The target is an IS116/IS110/IS902 family transposase from Burkholderiales.

Target sequence: MQCLYCPDSSHKREEPKSDRLLDELDATVGKALAPIREHARLLTTMPGVSDLTANVIVAEIGVDMTRFPTAGHLLSWAGMCPRNDESAGKRRSTRLRLGGHWLKATLVTAAWAAVRVKTGYLHAQFLRIKARRGGKKAILAVAASMLTAAYHMLRDGTEYNDLGAGFFDHRDQSKTIKRLLKRLDDLGYAIQPLPQTA

Starting minibinder sequence: DSEDRILMIFVMVFARFIRENPDISDEEVLRIAREELLEYLEAYLLVRYIEDDVDPDSEEDQAFIDRMLARLTRLLRRLLRRRRRR

Predicted starting complex, target first:
Amino acid sequence: MQCLYCPDSSHKREEPKSDRLLDELDATVGKALAPIREHARLLTTMPGVSDLTANVIVAEIGVDMTRFPTAGHLLSWAGMCPRNDESAGKRRSTRLRLGGHWLKATLVTAAWAAVRVKTGYLHAQFLRIKARRGGKKAILAVAASMLTAAYHMLRDGTEYNDLGAGFFDHRDQSKTIKRLLKRLDDLGYAIQPLPQTA
Amino acid sequence: DSEDRILMIFVMVFARFIRENPDISDEEVLRIAREELLEYLEAYLLVRYIEDDVDPDSEEDQAFIDRMLARLTRLLRRLLRRRRRR
């Protein structure tokens, strides 16, 4: 829908003058449009987020993250909040499901692609939640995590920072190692850590 | 309304895609766009099934998919014709 005119501006009322004004406005509008392009680019640094997916997300949530004081406000606005207290009695379908479901569908599409990246944090998150709640709820949780990451990336102007597939193992490993060492100690064994253990 | 919005977003994204890939054929653009929309429509139906507790209905769901793909195809063909002056 872009309308760029050649200026033959001099003496007709608007059309030729519009082309010169558009040249001047293009410099100003270019600055105004640069955040939209940069926001979409930032989102594509997240695994599973294609150019198409990024543009749908930006079109749905906008570029102004100050509308959402926290990531939780964005998630609630998108209908992806994990708590349902604010949704009192909203378990049933609503007439507005098409609008809210498109953003969710976009994020679910991205989440399926993201979890295929086996070295990534989102893959590890998916497997961890899938073991407890099944694949459908796991993918929705990953989608919510991706929207949370998008919020911070857009607010802060930063690229995606992957915590890695080992994130949960490292955190849980300390607890697991302590438990296993205690069991082995109770049985009379002493174990020393491997040199590569963090 | 929301269907129109999603289709217009697809058209806008593919207008940029065409501009960035000047050697791509009209048919390849349509193939890629239909494949991408199908993936989104399947995700949309999944969200409906889970969140609205709606049972799948293969005939109704397929009719919805076919209608949306046909609408995208028509919009993109108009875009491709205008961009190439055909």
């Amino acid at each position: 829908m872009q309308c760029l005119y050649c200026p033959d501006s001099s003496h007709k009322r608007e059309e030729p003058k519009s082309d010169r004004l558009l040249d001047e406005l293009d410099a100003t509008v270019g600055k105004a449009l640069a955040p939209i392009r940069e926001h979409a680019r930032l989102l594509t640094t997240m695994p599973g987020v294609s150019d198409l997916t990024a543009n749908v997300i930006v079109a749905e949530i906008g570029v102004d993250m100050t509308r959402f004081p926290t990531a939780g406000h964005l998630l609630s606005w998108a209908g992806m909040c994990p708590r349902n207290d604010e949704s009192a009695g909203k378990r049933r379908s609503t007439r507005l499901r098409l609008g809210g479901h498109w953003l969710k569908a976009t994020l679910v599409t991205a989440a399926w692609a993201a979890v295929r990246v086996k070295t990534g944090y989102l893959h590890a998150q998916f497997l961890r939640i899938k073991a407890r709640r099944g694949g459908k709820k796991a993918i929705l949780a990953v989608a919510a995590s991706m929207l949370t990451a998008a919020y911070h990336m857009l607010r802060d102007g930063t690229e995606y920072n992957d915590l890695g597939a080992g994130f949960f193992d490292h955190r849980d490993q300390s607890k697991t190692i302590k438990r296993l060492l205690k069991r082995l100690d109770d049985l009379g064994y002493a174990i020393q850590p491997l040199p590569q253990t963090a | 309304d929301s269907e129109d919005r999603i289709l217009m977003i697809f058209v806008m994204v593919f207008a940029r895609f065409i501009r960035e890939n000047p050697d791509i054929s009209d048919e390849e653009v349509l193939r890629i766009a239909r494949e991408e929309l199908l993936e989104y429509l399947e995700a949309y139906l999944l969200v409906r099934y889970i969140e609205d507790d709606v049972d799948p209905d293969s005939e109704e769901d397929q009719a919805f998919i076919d209608r949306m793909l046909a609408r995208l195809t028509r919009l993109l063909r108009r875009l491709l014709r205008r961009r190439r002056r055909r």

Every structure and binding outcome here comes from computation rather than measurement.

## Step 1: Val13 and Glu36

Q: Does changing the binder's Val13 to Lys and Glu36 to Met reduce its predicted affinity?

A: Yes, predicted affinity decreases. In the starting design, Val13 on helix 1 rests against the target's Leu52 and Asn55, and Glu36 on helix 2 meets the same leucine. The variant cannot be placed reliably, so its contacts are unknown. A charge at position 13 may suit that leucine poorly, but either replacement could be responsible.

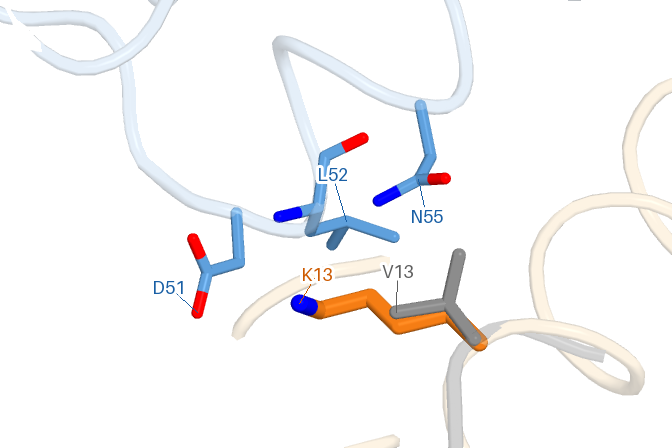
Val13 to Lys, overlaid on the earlier pose, with the old side chain gray, the new one orange and the target's Asp51, Leu52 and Asn55 blue. Each close-up shows one of several predicted models, with close polar atoms joined by dashes; some don't hold up in repeat predictions, and the text doesn't count them.

## Step 2: Val13 and Glu36 again

Q: With Val13 to Arg and Glu36 to Asp, is the binder expected to become less sticky?

A: Yes, it is predicted to be less sticky, and the starting design stays. Again no dependable bound structure emerges. Arginine brings a charge toward the target's Leu52, while aspartate has less carbon than glutamate to lay against it. Either could weaken hydrophobic packing.

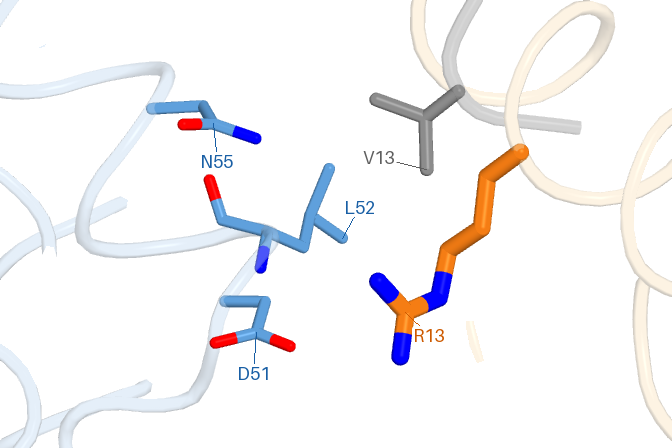
Val13 to Arg beside the target's Asp51, Leu52 and Asn55.

## Step 3: Arg5 and Ile6

Q: Do Arg5 to Leu and Ile6 to Lys strengthen modelled binding?

A: No, modelled binding gets weaker, so both are dropped. On helix 1, Arg5 forms a salt bridge with the target's Glu60 and a hydrogen bond to its Ala59 backbone, while Ile6 lies against target Trp102. The variant's placement is uncertain, but a leucine side chain can make neither polar bond, and lysine puts a charge where a hydrophobic contact was.

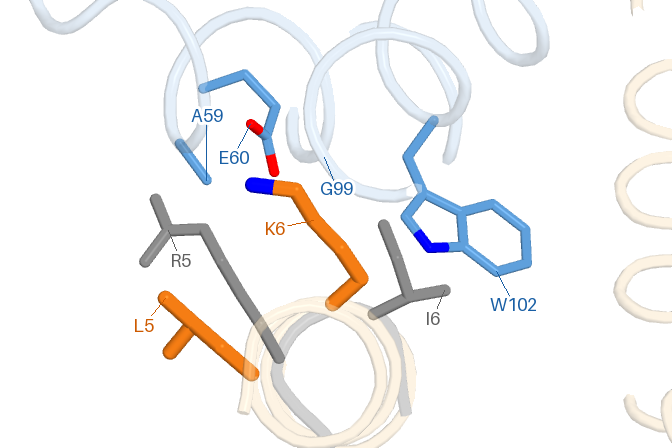
Arg5 to Leu and Ile6 to Lys, overlaid on the earlier pose, with the target's Ala59, Glu60, Gly99 and Trp102.

## Step 4: Ile6 and Val13

Q: Is the variant with Ile6 to Met and Val13 to Phe predicted to bind more strongly?

A: Yes, it is predicted to bind more strongly, and becomes the best design so far. Met6 keeps the contact with target Trp102 and also reaches Val56. Phe13 still covers the target's Leu52 and Asn55 and extends to Asp51. Larger nonpolar side chains seem to fill this surface better, though their contributions cannot be separated.

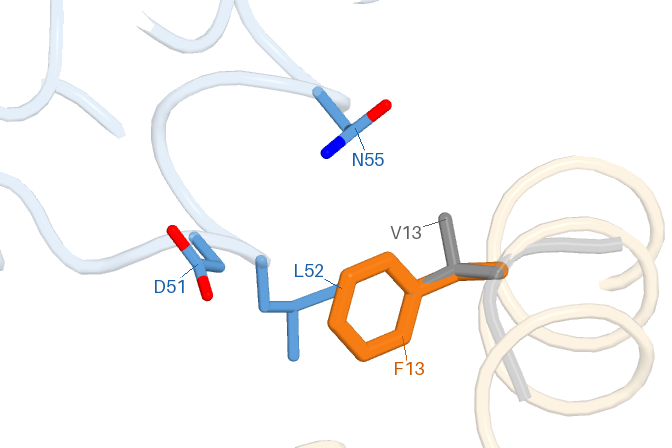
Val13 to Phe, with the old binder overlaid on the new pose, beside the target's Asp51, Leu52 and Asn55.

## Step 5: Tyr44 and Glu51

Q: Do Tyr44 to Arg and Glu51 to Arg reduce computed binding?

A: Yes, computed binding falls sharply, and neither is kept. On helix 2, Tyr44 nestles against the target's His101 and Trp102, and Glu51 forms a salt bridge with its Lys104. No trustworthy placement is found for the variant. Losing an aromatic ring and turning a charge attraction into repulsion are both plausible costs.

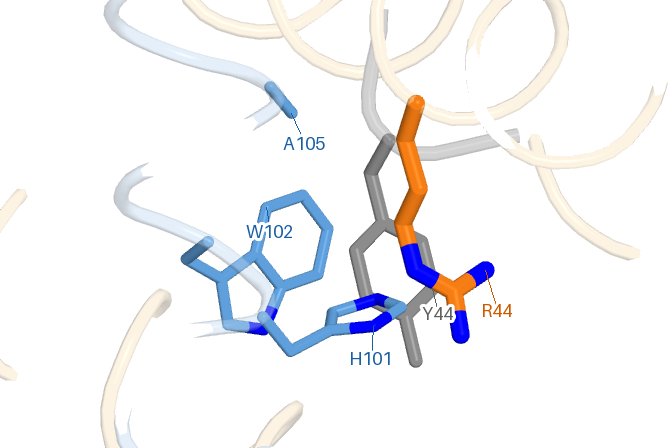
Tyr44 to Arg beside the target's His101, Trp102 and Ala105.

## Step 6: Leu41 and Leu46

Q: Does changing Leu41 to Ile and Leu46 to Phe reduce predicted affinity?

A: No, predicted affinity increases greatly, and both replacements carry forward. Position 41 touches target Trp102 before and after. Leu46, further along helix 2, has no lasting contact, whereas Phe46 settles among the target's Val108, Trp112, Lys136, Ile139 and Leu140. Binder Ala43 also gains packing against Val108 and Trp112 there, while binder Val47 leaves target Ala105. Filling this largely hydrophobic patch is the likeliest explanation, although Phe46 is not tested alone.

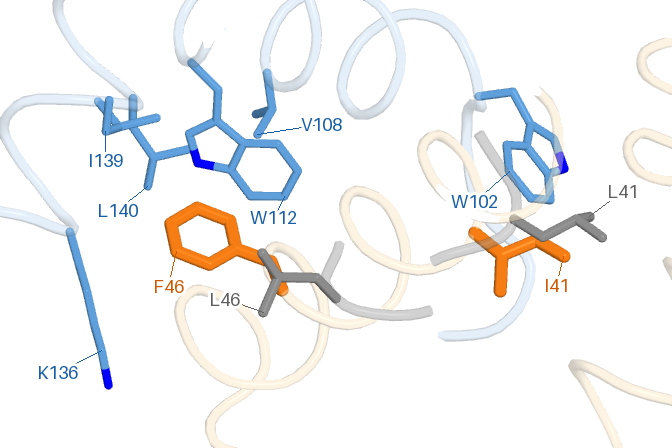
Leu46 to Phe and Leu41 to Ile with the target's Trp102, Val108, Trp112, Lys136, Ile139 and Leu140.

## Step 7: Phe13 and Asp52

Q: With Phe13 to Asn and Asp52 to Ser, does the modelled binder become less sticky?

A: Yes, it is modelled as less sticky, so the step 6 design stays. Asn13 retains the target's Leu52 but gives up Asp51 and Asn55, and binder Arg16 loses its salt bridge to target Asp51. Binder Asp52 only grazes the target's Leu96 and Leu98, and Ser52 has no stable partner. The missing ring therefore seems the larger loss.

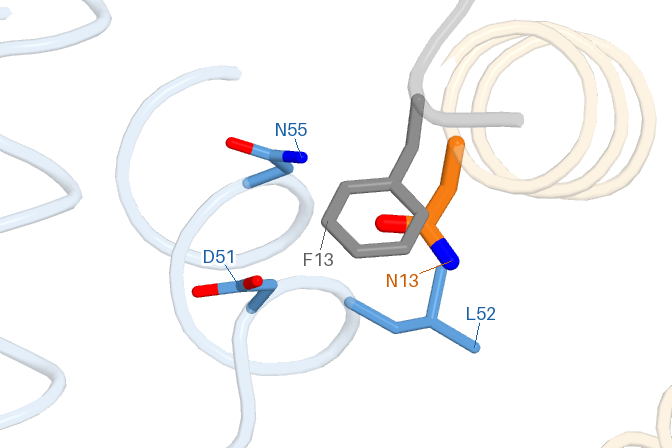
Phe13 to Asn beside the target's Asp51, Leu52 and Asn55.

## Step 8: Ala43 and Glu51

Q: Do Ala43 to Ile and Glu51 to Asp strengthen predicted binding?

A: No, predicted binding gets much weaker, and the pair is discarded. Ala43 tucks its methyl group against the target's Ala105, Val108 and Trp112, where branched isoleucine may not fit. Asp51 keeps the negative charge but may be too short to reach target Lys104. Both ideas are inferences, since the variant has no reliable bound arrangement.

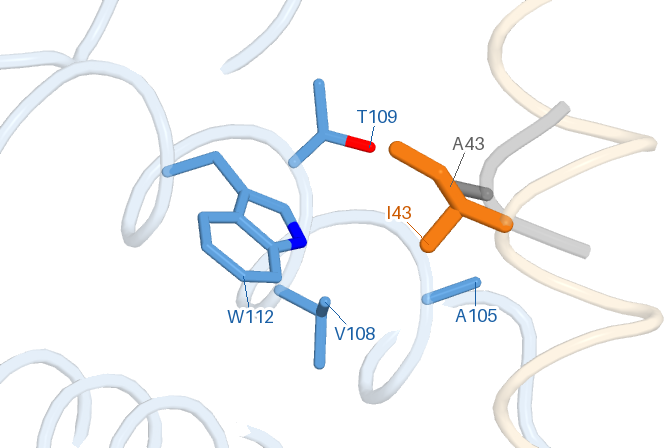
Ala43 to Ile among the target's Ala105, Val108, Thr109 and Trp112.

## Step 9: Tyr40 and Ala43

Q: Is the variant with Tyr40 to Glu and Ala43 to Tyr predicted to bind more strongly?

A: No, it is predicted to bind far more weakly and is set aside. Tyr40 hydrogen-bonds to the target's Thr53 and leans on its Val56, Thr106 and Thr109. How the variant sits is unclear. Glutamate could bury an unpaired charge here, and tyrosine at position 43 could crowd the facing target helix.

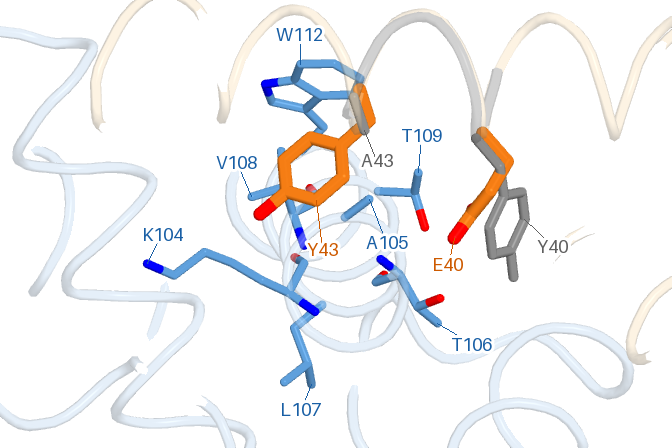
Ala43 to Tyr and Tyr40 to Glu, overlaid on the earlier pose, with the target's Lys104 through Thr109 and Trp112.

## Step 10: Arg82 and Arg86

Q: Do Arg82 to Leu and Arg86 to Gln reduce computed binding?

A: No, computed binding holds about level, and the best design so far is unchanged. On helix 3, Arg82 skims the target's Leu4 and Leu22, while Leu82 sits properly against Leu22. At the binder's tail, Gln86 meets target Asp19, where Arg86 has no regular contact. Binder Arg16 loses its bridge to target Asp51, so gains and losses may cancel or simply matter little.

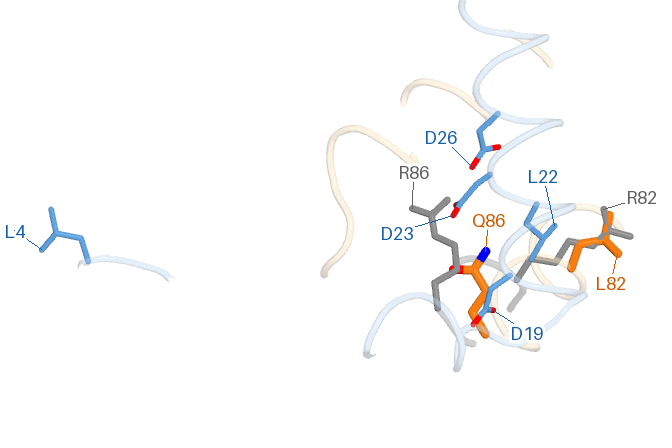
Arg82 to Leu and Arg86 to Gln with the target's Leu4, Asp19, Leu22, Asp23 and Asp26.

## Step 11: Ala43 and Asp52

Q: Does changing Ala43 to Arg and Asp52 to Ser reduce predicted affinity?

A: Yes, predicted affinity drops steeply, and neither is adopted. Arg43 touches the target's Ala105, Thr109 and Trp112 but no longer Val108, which binder Val47 picks up. Binder Phe46 loses the target's Trp112 and Leu140, the Arg16 bridge disappears, and Ser52 again lacks a partner. Each larger residue tried at position 43 accompanies a large predicted loss, suggesting a tight space, though none is tested alone.

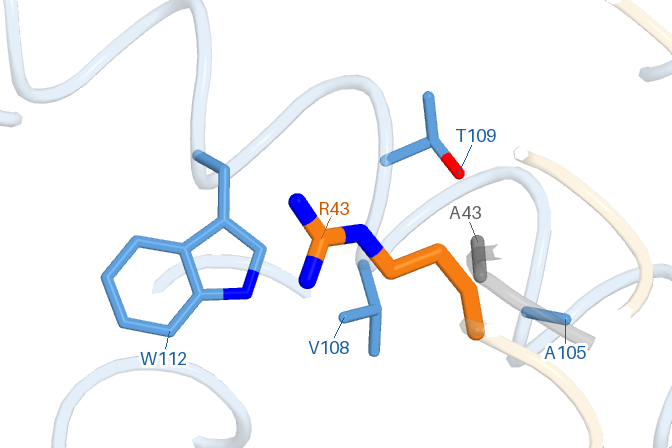
Ala43 to Arg among the target's Ala105, Val108, Thr109 and Trp112.

## Step 12: Arg48 and Val54

Q: With Arg48 to Glu and Val54 to Thr, is the binder expected to become less sticky?

A: Yes, it is expected to be less sticky, so both are dropped. Neither Arg48 on helix 2 nor Val54 in the following loop touches the target consistently. Afterward Glu48 brushes target Arg95, Thr54 stays clear, the binder shifts, and its Tyr44 meets target Ala105. These contacts do not explain the decline.

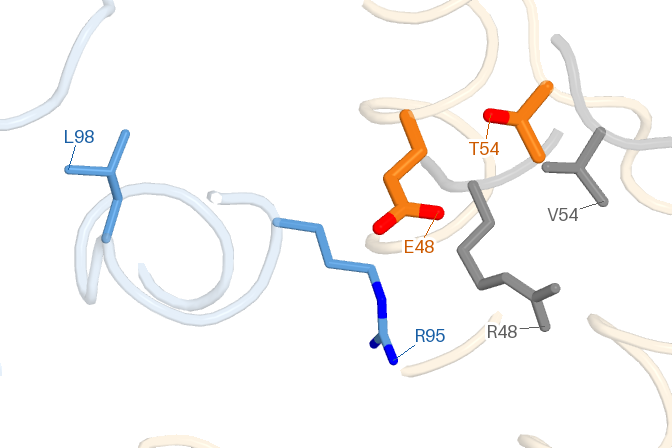
Arg48 to Glu and Val54 to Thr with the target's Arg95 and Leu98.

## Step 13: Ala15 and Glu39

Q: Do Ala15 to Arg and Glu39 to Arg strengthen modelled binding?

A: Yes, modelled binding strengthens, and both join the best design so far. Ala15 on helix 1 has no lasting contact, but the long Arg15 forms a salt bridge with target Asp26. Binder Val11 also comes against target Leu25. Arg39 merely grazes the target's Thr109 and Trp112, whereas Glu39 rests on Thr109, so the benefit more plausibly comes from helix 1.

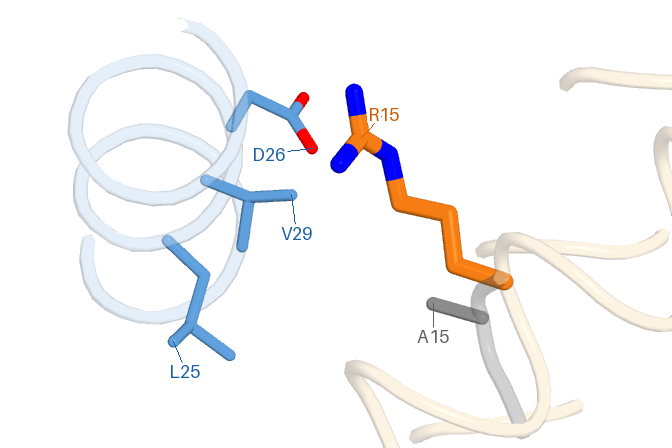
Ala15 to Arg beside the target's Leu25, Asp26 and Val29.

## Step 14: Glu3 and Tyr40

Q: Is the variant with Glu3 to Asn and Tyr40 to Leu predicted to bind more strongly?

A: Yes, stronger binding is predicted, and both carry forward. Glu3 hardly reaches target Trp102, while Asn3 hydrogen-bonds to it. Leu40 gives up tyrosine's hydrogen bonds to target Thr53 and its packing on Leu52 and Thr109, keeping Thr106 and adding Trp102 and Ala105. Binder Ile41 also gains packing on that tryptophan, though the Arg16 bridge is lost. Enclosing Trp102 more fully may outweigh the lost polar bonds, but the credit belongs to the pair.

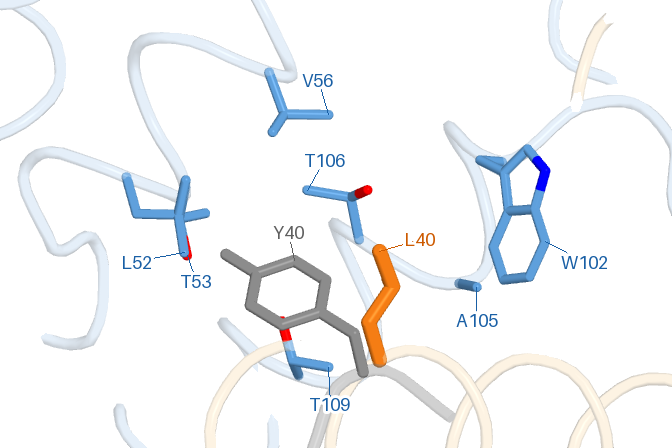
Tyr40 to Leu with the target's Leu52, Thr53, Val56, Trp102, Ala105, Thr106 and Thr109.

## Step 15: Ile41 and Asp52

Q: Do Ile41 to Val and Asp52 to Asn reduce computed binding?

A: No, computed binding roughly holds, and the step 14 design stays. The smaller Val41 still reaches target Trp102. Binder Asp52 now rests on target Thr94, whereas Asn52 only brushes it and the target's Arg91. These conservative replacements seem tolerated together.

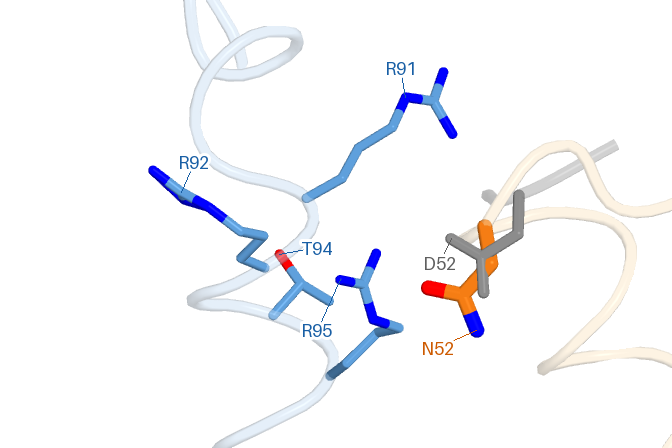
Asp52 to Asn beside the target's Arg91, Arg92, Thr94 and Arg95.

## Step 16: Phe14 and Arg19

Q: Does changing Phe14 to Ile and Arg19 to Lys reduce predicted affinity?

A: Yes, predicted affinity decreases, and neither is kept. On helix 1, Phe14 lightly touches target Leu52, and Arg19 sits near the similarly charged target Arg37. Neither new residue keeps a contact, while binder Arg82 gains a salt bridge with target Asp19. That exchange looks favorable, so the contacts leave the result unexplained.

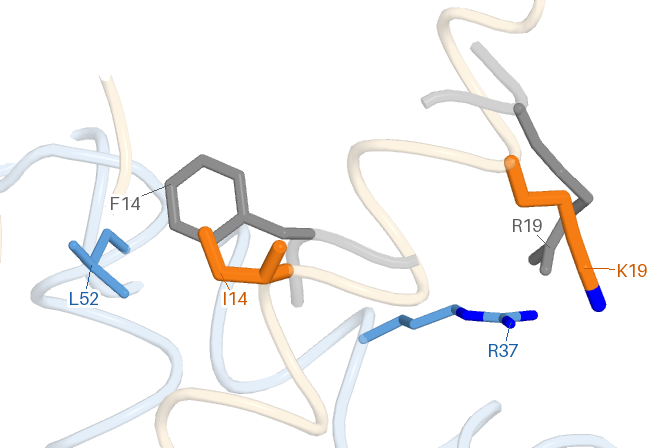
Arg19 to Lys and Phe14 to Ile with the target's Arg37 and Leu52.

## What this target wants

The best design overall comes from step 14 and is predicted to bind far better than the start. It carries Glu3 to Asn, Ile6 to Met, Val13 to Phe, Ala15 to Arg, Glu39 to Arg, Tyr40 to Leu, Leu41 to Ile and Leu46 to Phe.

Final sequence: DSNDRMLMIFVMFFRRFIRENPDISDEEVLRIAREELLRLIEAYLFVRYIEDDVDPDSEEDQAFIDRMLARLTRLLRRLLRRRRRR

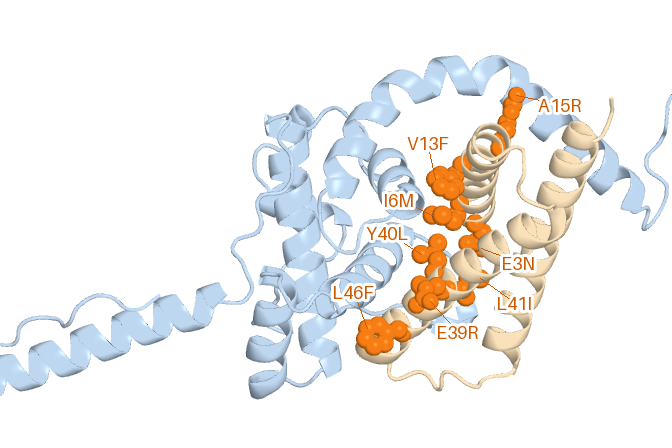
The final complex, with the target pale blue, the binder pale orange and side chains that differ from the start as orange spheres.

The predictions favor covering the target's hydrophobic patches with nonpolar or aromatic side chains. Target Trp102 is surrounded by the binder's Met6, Leu40, Ile41, Tyr44, Phe64 and Met68, with a hydrogen bond from Asn3. The target helix bearing Leu52 and Val56 takes the binder's Ile9, Phe10 and Phe13. The patch around target Val108 and Trp112 suits a large ring at binder position 46 beside a small alanine at 43.

Around these patches, the predictions favor long, complementary charged side chains: binder Arg5 for target Glu60, Arg15 for target Asp26, and Glu51 for target Lys104. Since replacements come in pairs, single-position lessons remain inferences. The predictions disfavor bulk at binder position 43, charged or small polar residues at 13, charges at 6, 40 or 44, and replacements that disturb the salt bridges at 5 and 51.